# Substitutions in a nanobody against ATP synthase F1 subunit epsilon

The starting design was a nanobody modelled against the strands and adjoining loops of ATP synthase F1 subunit epsilon.

Starting design: EVQVVESGGGLVQPGGSLRLSCAASGFSISGSNVYLGWYRQAPGNQHERVAIILSGGSTLYPDSVKGRFTISRDNAKNTGYLQMNSLKSEDTAVYYCAAYNLSEDIYQYWGQGTQVTVSS

Target: MFLEIVTPEKTLYSKEIKYVKVPGSDGQFGVLKDHAPIISTLEKGQIKVVEIDDTEELFDVKGGVIEILKNNIIILLKL

This is the structural model for those sequences.
């Protein structure tokens, strides 16, 4: 699945991934391949990304929105 | 009172072009915390994002439309655009403009959609 993480100014991350965990408004949740479509708000917290080669990336965020559509994920961060 | 309204849909032959407009009111599309995007939904399918423009001007497209579709905006008219070239039958869908305002509170605004039909 493909993940993009953007701010209003620019793209911070754009890569094929295995897994992303996000600080959803109702608690942290993980996204795997073939996750049901969702648009959800994110709280302040940490995004964890696991890349195809098992590299882990962490992003500290103030909140935002996650869109999961057809194994394409975009995270729109608030500044 | 805050809204976006799409226009410019219609019937077009394969290989043709069409420009969609997204007129915004009640907020500025040039706000530093605003994302503007175009989405589509064909019957029986999920929504698909086909373009997004960041407040800084960077644009993102999925591979399905890259090189054929261009998102833009005219800040003076408070209006976004989707230029669609080299249209294919699989581009037939209802096209939606959406805006996210991610300042203190998170708001999203969706239009009612405009039909695009690509048919020989």
């Amino acid at each position: 699945m493909f993940l993009e993480i953007v701010t209003p100014e620019k793209t911070l991350y754009s890569k094929e991934i295995k897994y992303v965990k996000v600080p959803g408004s109702d608690g942290q949740f993980g996204v795997l391949k073939d996750h049901a479509p969702i648009i959800s708000t994110l709280e302040k917290g940490q995004i964890k990304v696991v890349e195809i080669d098992d590299t882990e990336e962490l992003f500290d965020v103030k909140g935002g929105v996650i869109e999961i559509l057809k194994n394409n994920i975009i995270i729109l961060l608030k500044l | 009172e805050v809204q976006v309204v799409e226009s410019g849909g219609g019937l077009v032959q394969p290989g043709g072009s069409l420009r969609l407009s997204c007129a915004a009111s009640g907020f500025s599309i040039s706000g530093s915390n605003v994302y503007l995007g175009w989405y589509r939904q064909a019957p029986g399918n999920q929504h698909e994002r086909v373009a997004i423009i960041l407040s800084g001007g960077s644009t993102l497209y999925p591979d399905s439309v890259k090189g054929r579709f261009t998102i833009s905006r005219d800040n003076a008219k408070n209006t976004g655009y989707l230029q669609m070239n080299s249209l294919k039958s699989e581009d037939t869908a209802v096209y939606y403009c959406a805006a996210y305002n991610l300042s203190e509170d998170i708001y999203q605004y969706w239009g009612q959609g405009t039909q695009v039909t690509v048919s020989s």

All structures and binding effects described here were computed rather than measured. Numbering is sequential along each chain and follows no antibody scheme.

In CDR1, binder Tyr35 lay against target Val6, Thr7, Pro8 and Leu76. CDR2 followed the target loop around Pro8, while in CDR3, Tyr100 and Leu102 converged on target Leu76. Framework residues Tyr39 and Arg49 joined Tyr100 in engaging target Glu67. Each step was made on, and compared with, the best design so far, called the baseline.

## Step 1: Y35W+S55G

With Y35W+S55G, predicted association with the target deteriorated sharply. The variant could not be placed reliably, so its contacts were unknown. Tryptophan may have crowded the site around target Pro8, or glycine may have loosened CDR2.

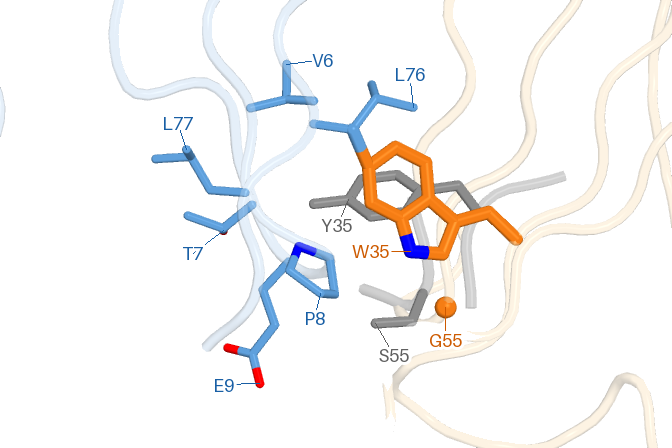
Y35W+S55G near target Val6, Pro8 and Leu76, with old side chains gray, new ones orange and target residues blue. In every panel, a dashed line is a polar contact in that particular model; a bond that most other predictions lack is treated as absent in the text.

## Step 2: S58Q

The S58Q substitution enhanced predicted affinity and became the baseline. In CDR2, Ser58 had only grazed target Glu9, whereas glutamine hydrogen-bonded to the backbone and side chain of target Thr11. Its longer reach probably helped, though contacts also appeared elsewhere, including a salt bridge from binder Arg49 to target Glu4.

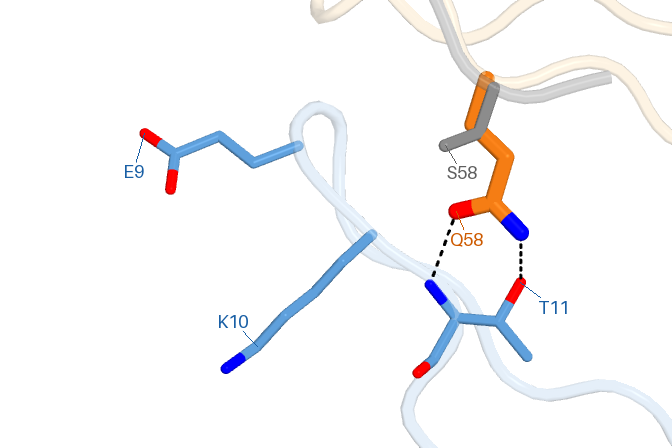
S58Q beside target Glu9, Lys10 and Thr11.

## Step 3: L54H+I106L

In our computational screen, L54H+I106L was predicted to weaken binding greatly. Binder Leu54 had rested against target Val6, Pro8 and Lys10; histidine gave up Val6 while hydrogen-bonding to the backbone of Thr7 and Pro8. In CDR3, Leu106 kept target Thr41 but lost Gly64. This step alone could not separate the effects.

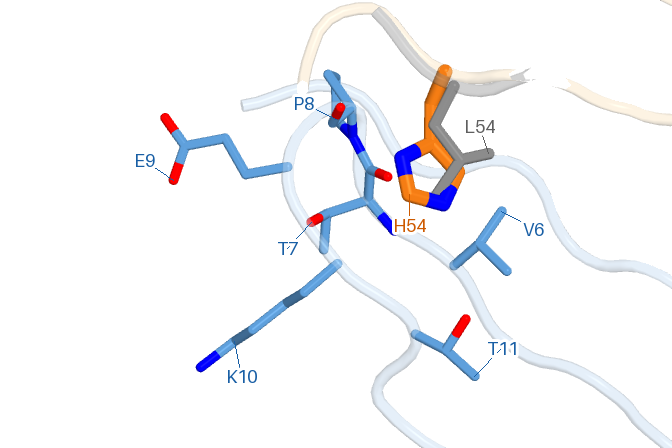
L54H among target Val6, Thr7, Pro8 and Lys10.

## Step 4: Y35I+L54H

With Y35I+L54H, modelled association fell steeply. Binder Ile35 retained only target Leu76, losing tyrosine's other packing and its hydrogen bonds to the Val6 and Leu77 backbone. Binder His54 took over several of those partners, apparently without compensating.

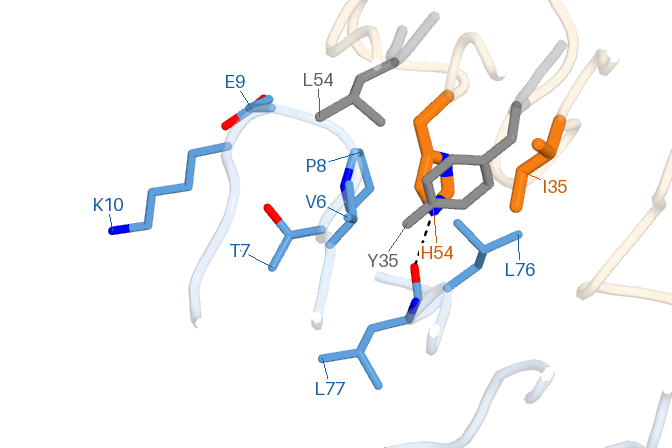
Y35I+L54H near target Val6, Pro8, Leu76 and Leu77.

## Step 5: S55T+Y100F+S103R

The S55T+Y100F+S103R substitutions reduced predicted affinity. Lacking the hydroxyl, binder Phe100 lost the hydrogen bond to target Glu67, and it also left Val65. Binder Thr55 exchanged a side-chain hydrogen bond to target Pro8 for packing, while the Arg103 backbone bonded to target Lys78. The lost Glu67 bond was a plausible cost, but was not isolated.

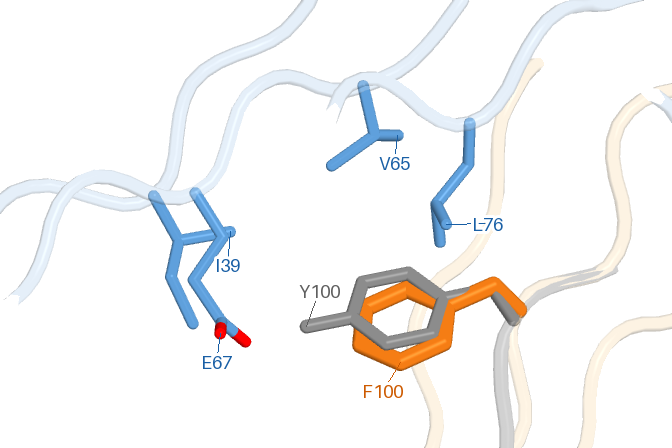
Y100F beside target Val65, Glu67 and Leu76.

## Step 6: Y35L

Y35L was predicted to weaken binding. Leucine kept only target Pro8, and neighbouring binder Ile52 came away from target Ile74 and Leu76. Hydrophobicity alone seemed insufficient where a flat ring had spanned the gap from Pro8 to Leu76.

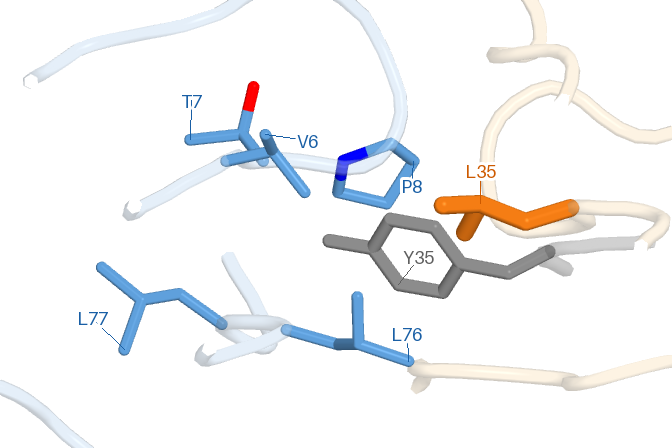
Y35L among target Val6, Pro8 and Leu76.

## Step 7: L54H

With L54H alone, predicted association worsened markedly, so histidine could have accounted for much of the loss in steps 3 and 4. It gained a hydrogen bond to the target Pro8 backbone but lost Val6. Since His54 had touched Val6 in step 4, the likelier lesson was that a polar ring fitted this patch less well than leucine.

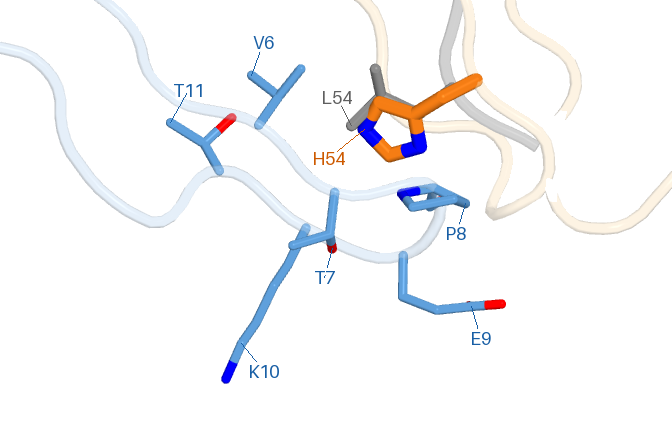
L54H beside target Val6, Pro8 and Lys10.

## Step 8: Y35S+L60I

The Y35S+L60I pair greatly reduced computed affinity, and no dependable binding arrangement emerged. Binder Leu60 had only skimmed the target, so replacing the well-packed Tyr35 with a small polar residue was the more likely cause.

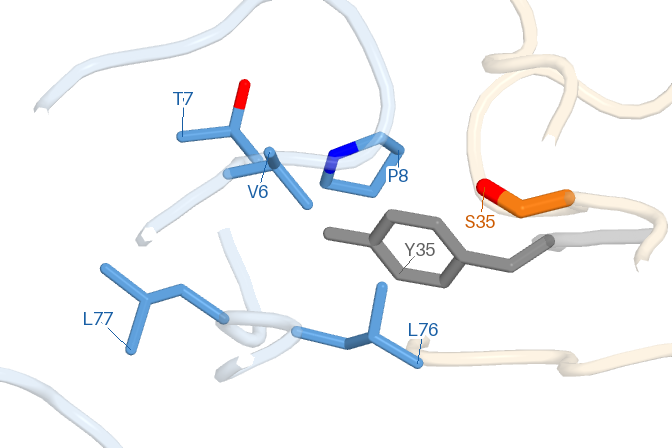
Y35S near target Val6, Pro8 and Leu76.

## Step 9: Y100A

In the screen, Y100A was predicted to weaken binding severely. Alanine lost the packing against target Val65 and Leu76 and the hydrogen bond to Glu67. Binder Leu102, Glu104 and Ile106 also shed contacts, suggesting that the ring had helped position CDR3.

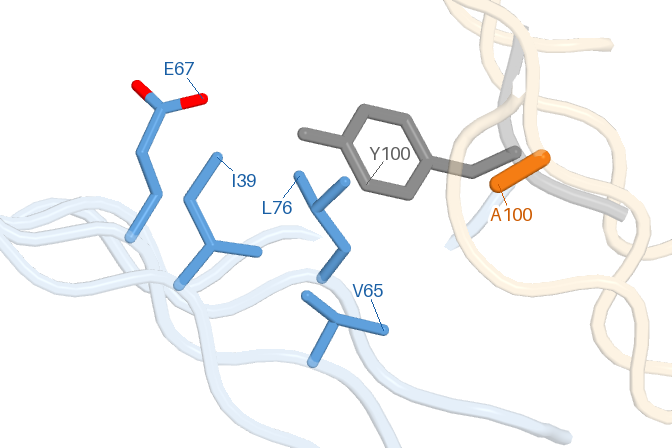
Y100A facing target Val65, Glu67 and Leu76.

## Step 10: Y35V+L60N+E104Q

With Y35V+L60N+E104Q, modelled association deteriorated. Binder Val35, like leucine before it, reached only target Pro8. Binder Asn60 added a hydrogen bond to target Glu4, and Gln104 preserved its backbone bond to target Lys78, but these apparently did not offset the missing ring.

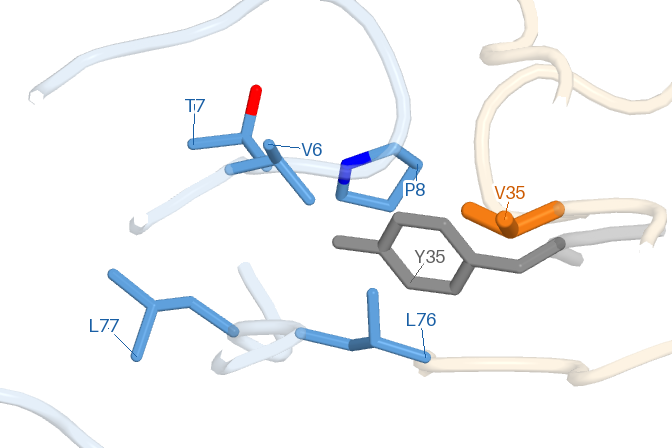
Y35V near target Val6, Pro8 and Leu76.

## Step 11: Y100V

The Y100V substitution lowered predicted affinity. Valine still contacted target Val65 and Leu76 but could not hydrogen-bond to Glu67. The penalty was milder than with alanine, suggesting that tyrosine contributed through both packing and its polar tip.

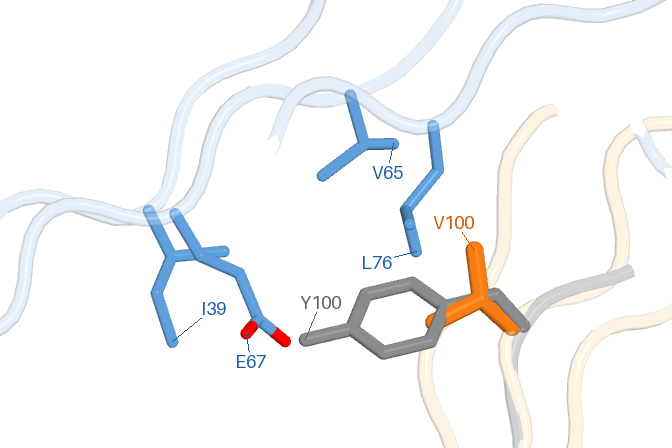
Y100V beside target Val65, Glu67 and Leu76.

## Step 12: S32Y+Y100L+L102I

S32Y+Y100L+L102I was predicted to weaken binding greatly. Binder Leu100 only brushed target Ile39 and Leu76, with no bond to Glu67. Binder Tyr32 gained target Leu79 and Ile102 gained target Val65, so the loss at position 100 was the leading suspect, although the combination left this open.

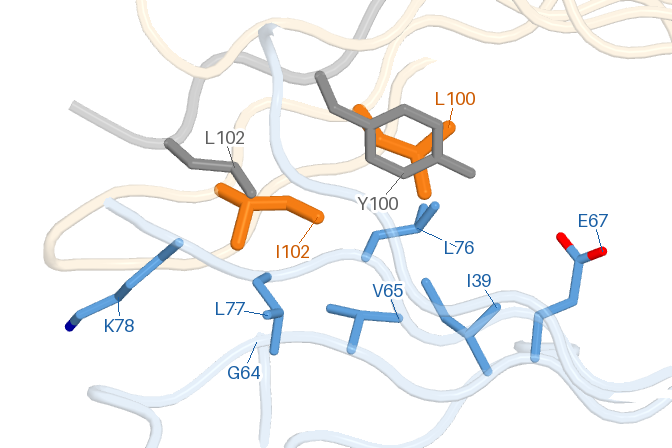
Y100L+L102I near target Val65, Glu67, Leu76 and Lys78.

## Step 13: Y35F+G56S

With Y35F+G56S, predicted association improved, and both joined S58Q in the baseline. Binder Phe35 gave up tyrosine's hydrogen bonds but kept its packing against target Val6, Thr7, Pro8 and Leu76, suggesting that the ring mattered more than the hydroxyl. Binder Ser56 retained the backbone bond to target Pro8 and added packing on Glu9 and a hydrogen bond to its backbone. Neither substitution was tested alone.

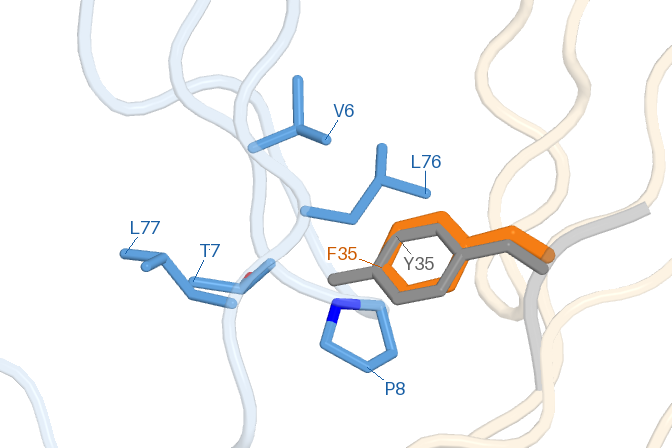
Y35F among target Val6, Thr7, Pro8 and Leu76.

## Step 14: T59A

The T59A substitution was about neutral for predicted affinity and was not carried forward. Neither threonine nor alanine at this CDR2 position made lasting contact with the target.

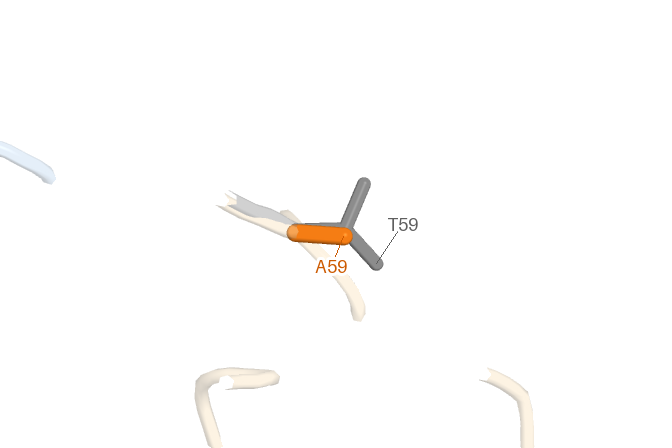
T59A, with no target residue close enough to be drawn.

## Step 15: N33Q+E104G+Y107Q

In the screen, N33Q+E104G+Y107Q was predicted to strengthen binding, and all three entered the baseline. In CDR1, Asn33 had scarcely reached target Pro8 and Leu79; the longer glutamine lay against both and hydrogen-bonded to the Leu79 backbone. Binder Gly104 kept the bond to target Lys78, which needed only its backbone, and position 107 still made no steady contact. Gln33 offered the most visible explanation, but its share was unresolved.

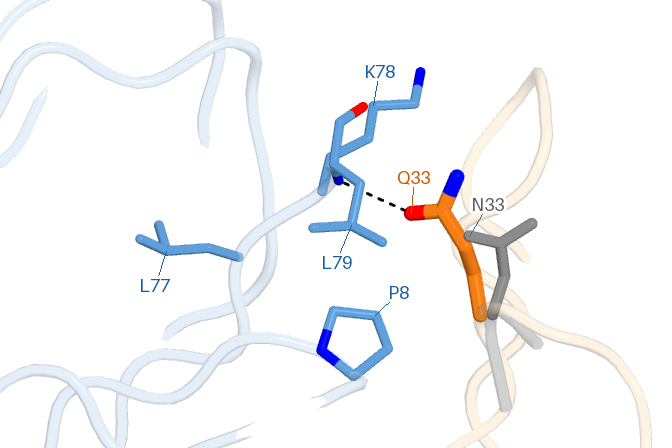
N33Q beside target Pro8 and Leu79.

## Step 16: F35W

With F35W, modelled association dropped sharply. Tryptophan kept target Thr7, Pro8 and Leu76 but lost Val6, and binder Gln58 lost its bond to the target Thr11 backbone. The larger ring probably fitted poorly and displaced its neighbours, consistent with step 1.

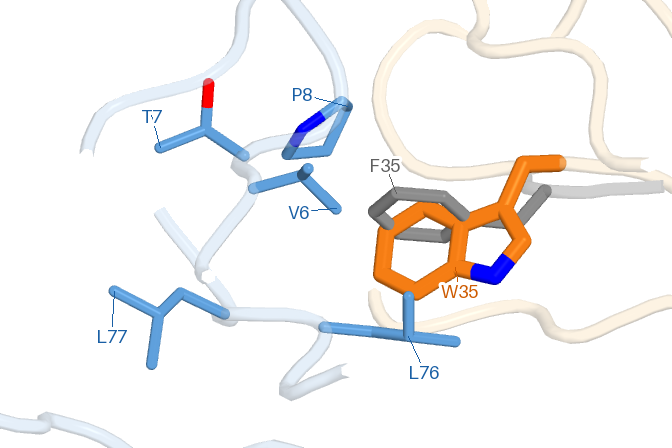
F35W among target Val6, Thr7, Pro8 and Leu76.

## Step 17: F35Y+I52T+L102K

The F35Y+I52T+L102K substitutions greatly reduced expected affinity and left the binder's placement uncertain. Tyrosine had been accommodated earlier, which pointed toward the other changes. Binder Ile52 and Leu102 had both covered target Leu76, a hydrophobic surface probably ill suited to polar threonine or charged lysine.

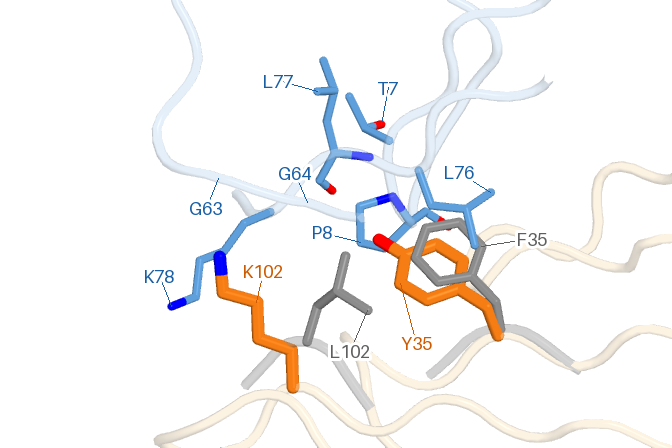
F35Y+L102K laid onto the earlier design's pose, near target Pro8, Leu76 and Lys78.

## Step 18: Q33N+L54A+D105F

Q33N+L54A+D105F was predicted to weaken binding severely. Binder Asn33 kept the bond to the target Leu79 backbone but packed against Lys78 instead of Pro8 and Leu79. Binder Ala54 touched target Pro8 in place of Val6 and Lys10, while position 105 stayed out of steady contact. The shorter side chains at 33 and 54 plausibly left the surface poorly filled.

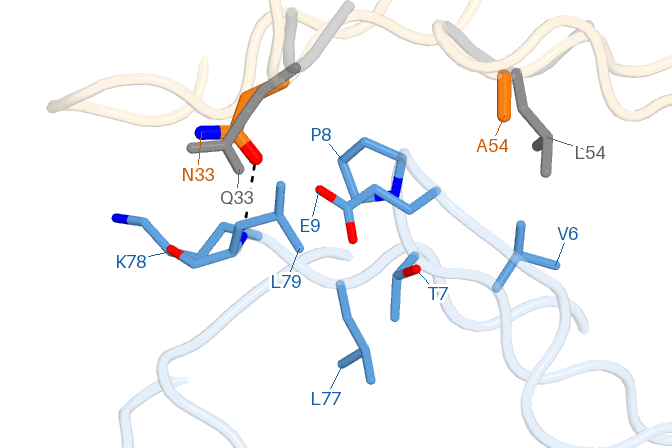
Q33N+L54A near target Val6, Pro8, Lys78 and Leu79.

## Final design: N33Q+Y35F+G56S+S58Q+E104G+Y107Q

The best design was the baseline from step 15. It was predicted to bind far better than the starting design, and its interface was modelled with confidence.

Final sequence: EVQVVESGGGLVQPGGSLRLSCAASGFSISGSQVFLGWYRQAPGNQHERVAIILSSGQTLYPDSVKGRFTISRDNAKNTGYLQMNSLKSEDTAVYYCAAYNLSGDIQQYWGQGTQVTVSS

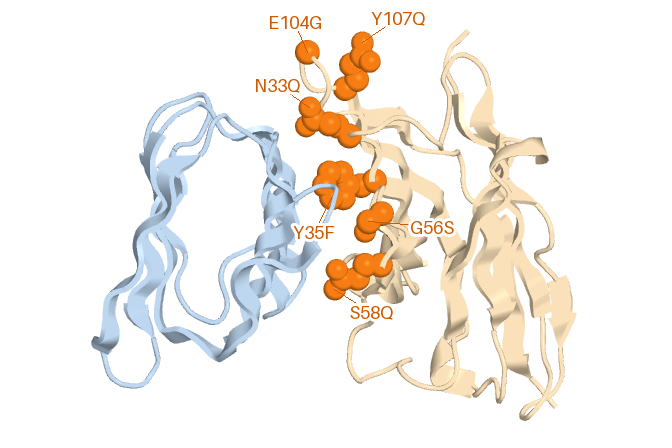
The final complex, with the target pale blue, the binder pale orange and side chains that differ from the start as orange spheres.

## What the predictions favored

The predictions favored close hydrophobic coverage of target Val6, Pro8 and Leu76. On the binder, this meant phenylalanine or tyrosine at 35 and leucine at 54, probably supported by Ile52 and Leu102. Position 100 did best as tyrosine, combining packing with a hydrogen bond to target Glu67. Binder Tyr39 and Arg49 also engaged that glutamate but were never varied.

At the edges, the favored designs had polar side chains that reached the target backbone: binder Gln58 at target Thr11 and, with less certain individual benefit, Ser56 at target Glu9 and Gln33 at target Leu79.

The predictions argued against tryptophan or nonaromatic residues at binder position 35, histidine and probably alanine at 54, and aliphatic replacements for Tyr100. More tentatively, they disfavored polar or charged side chains over target Leu76.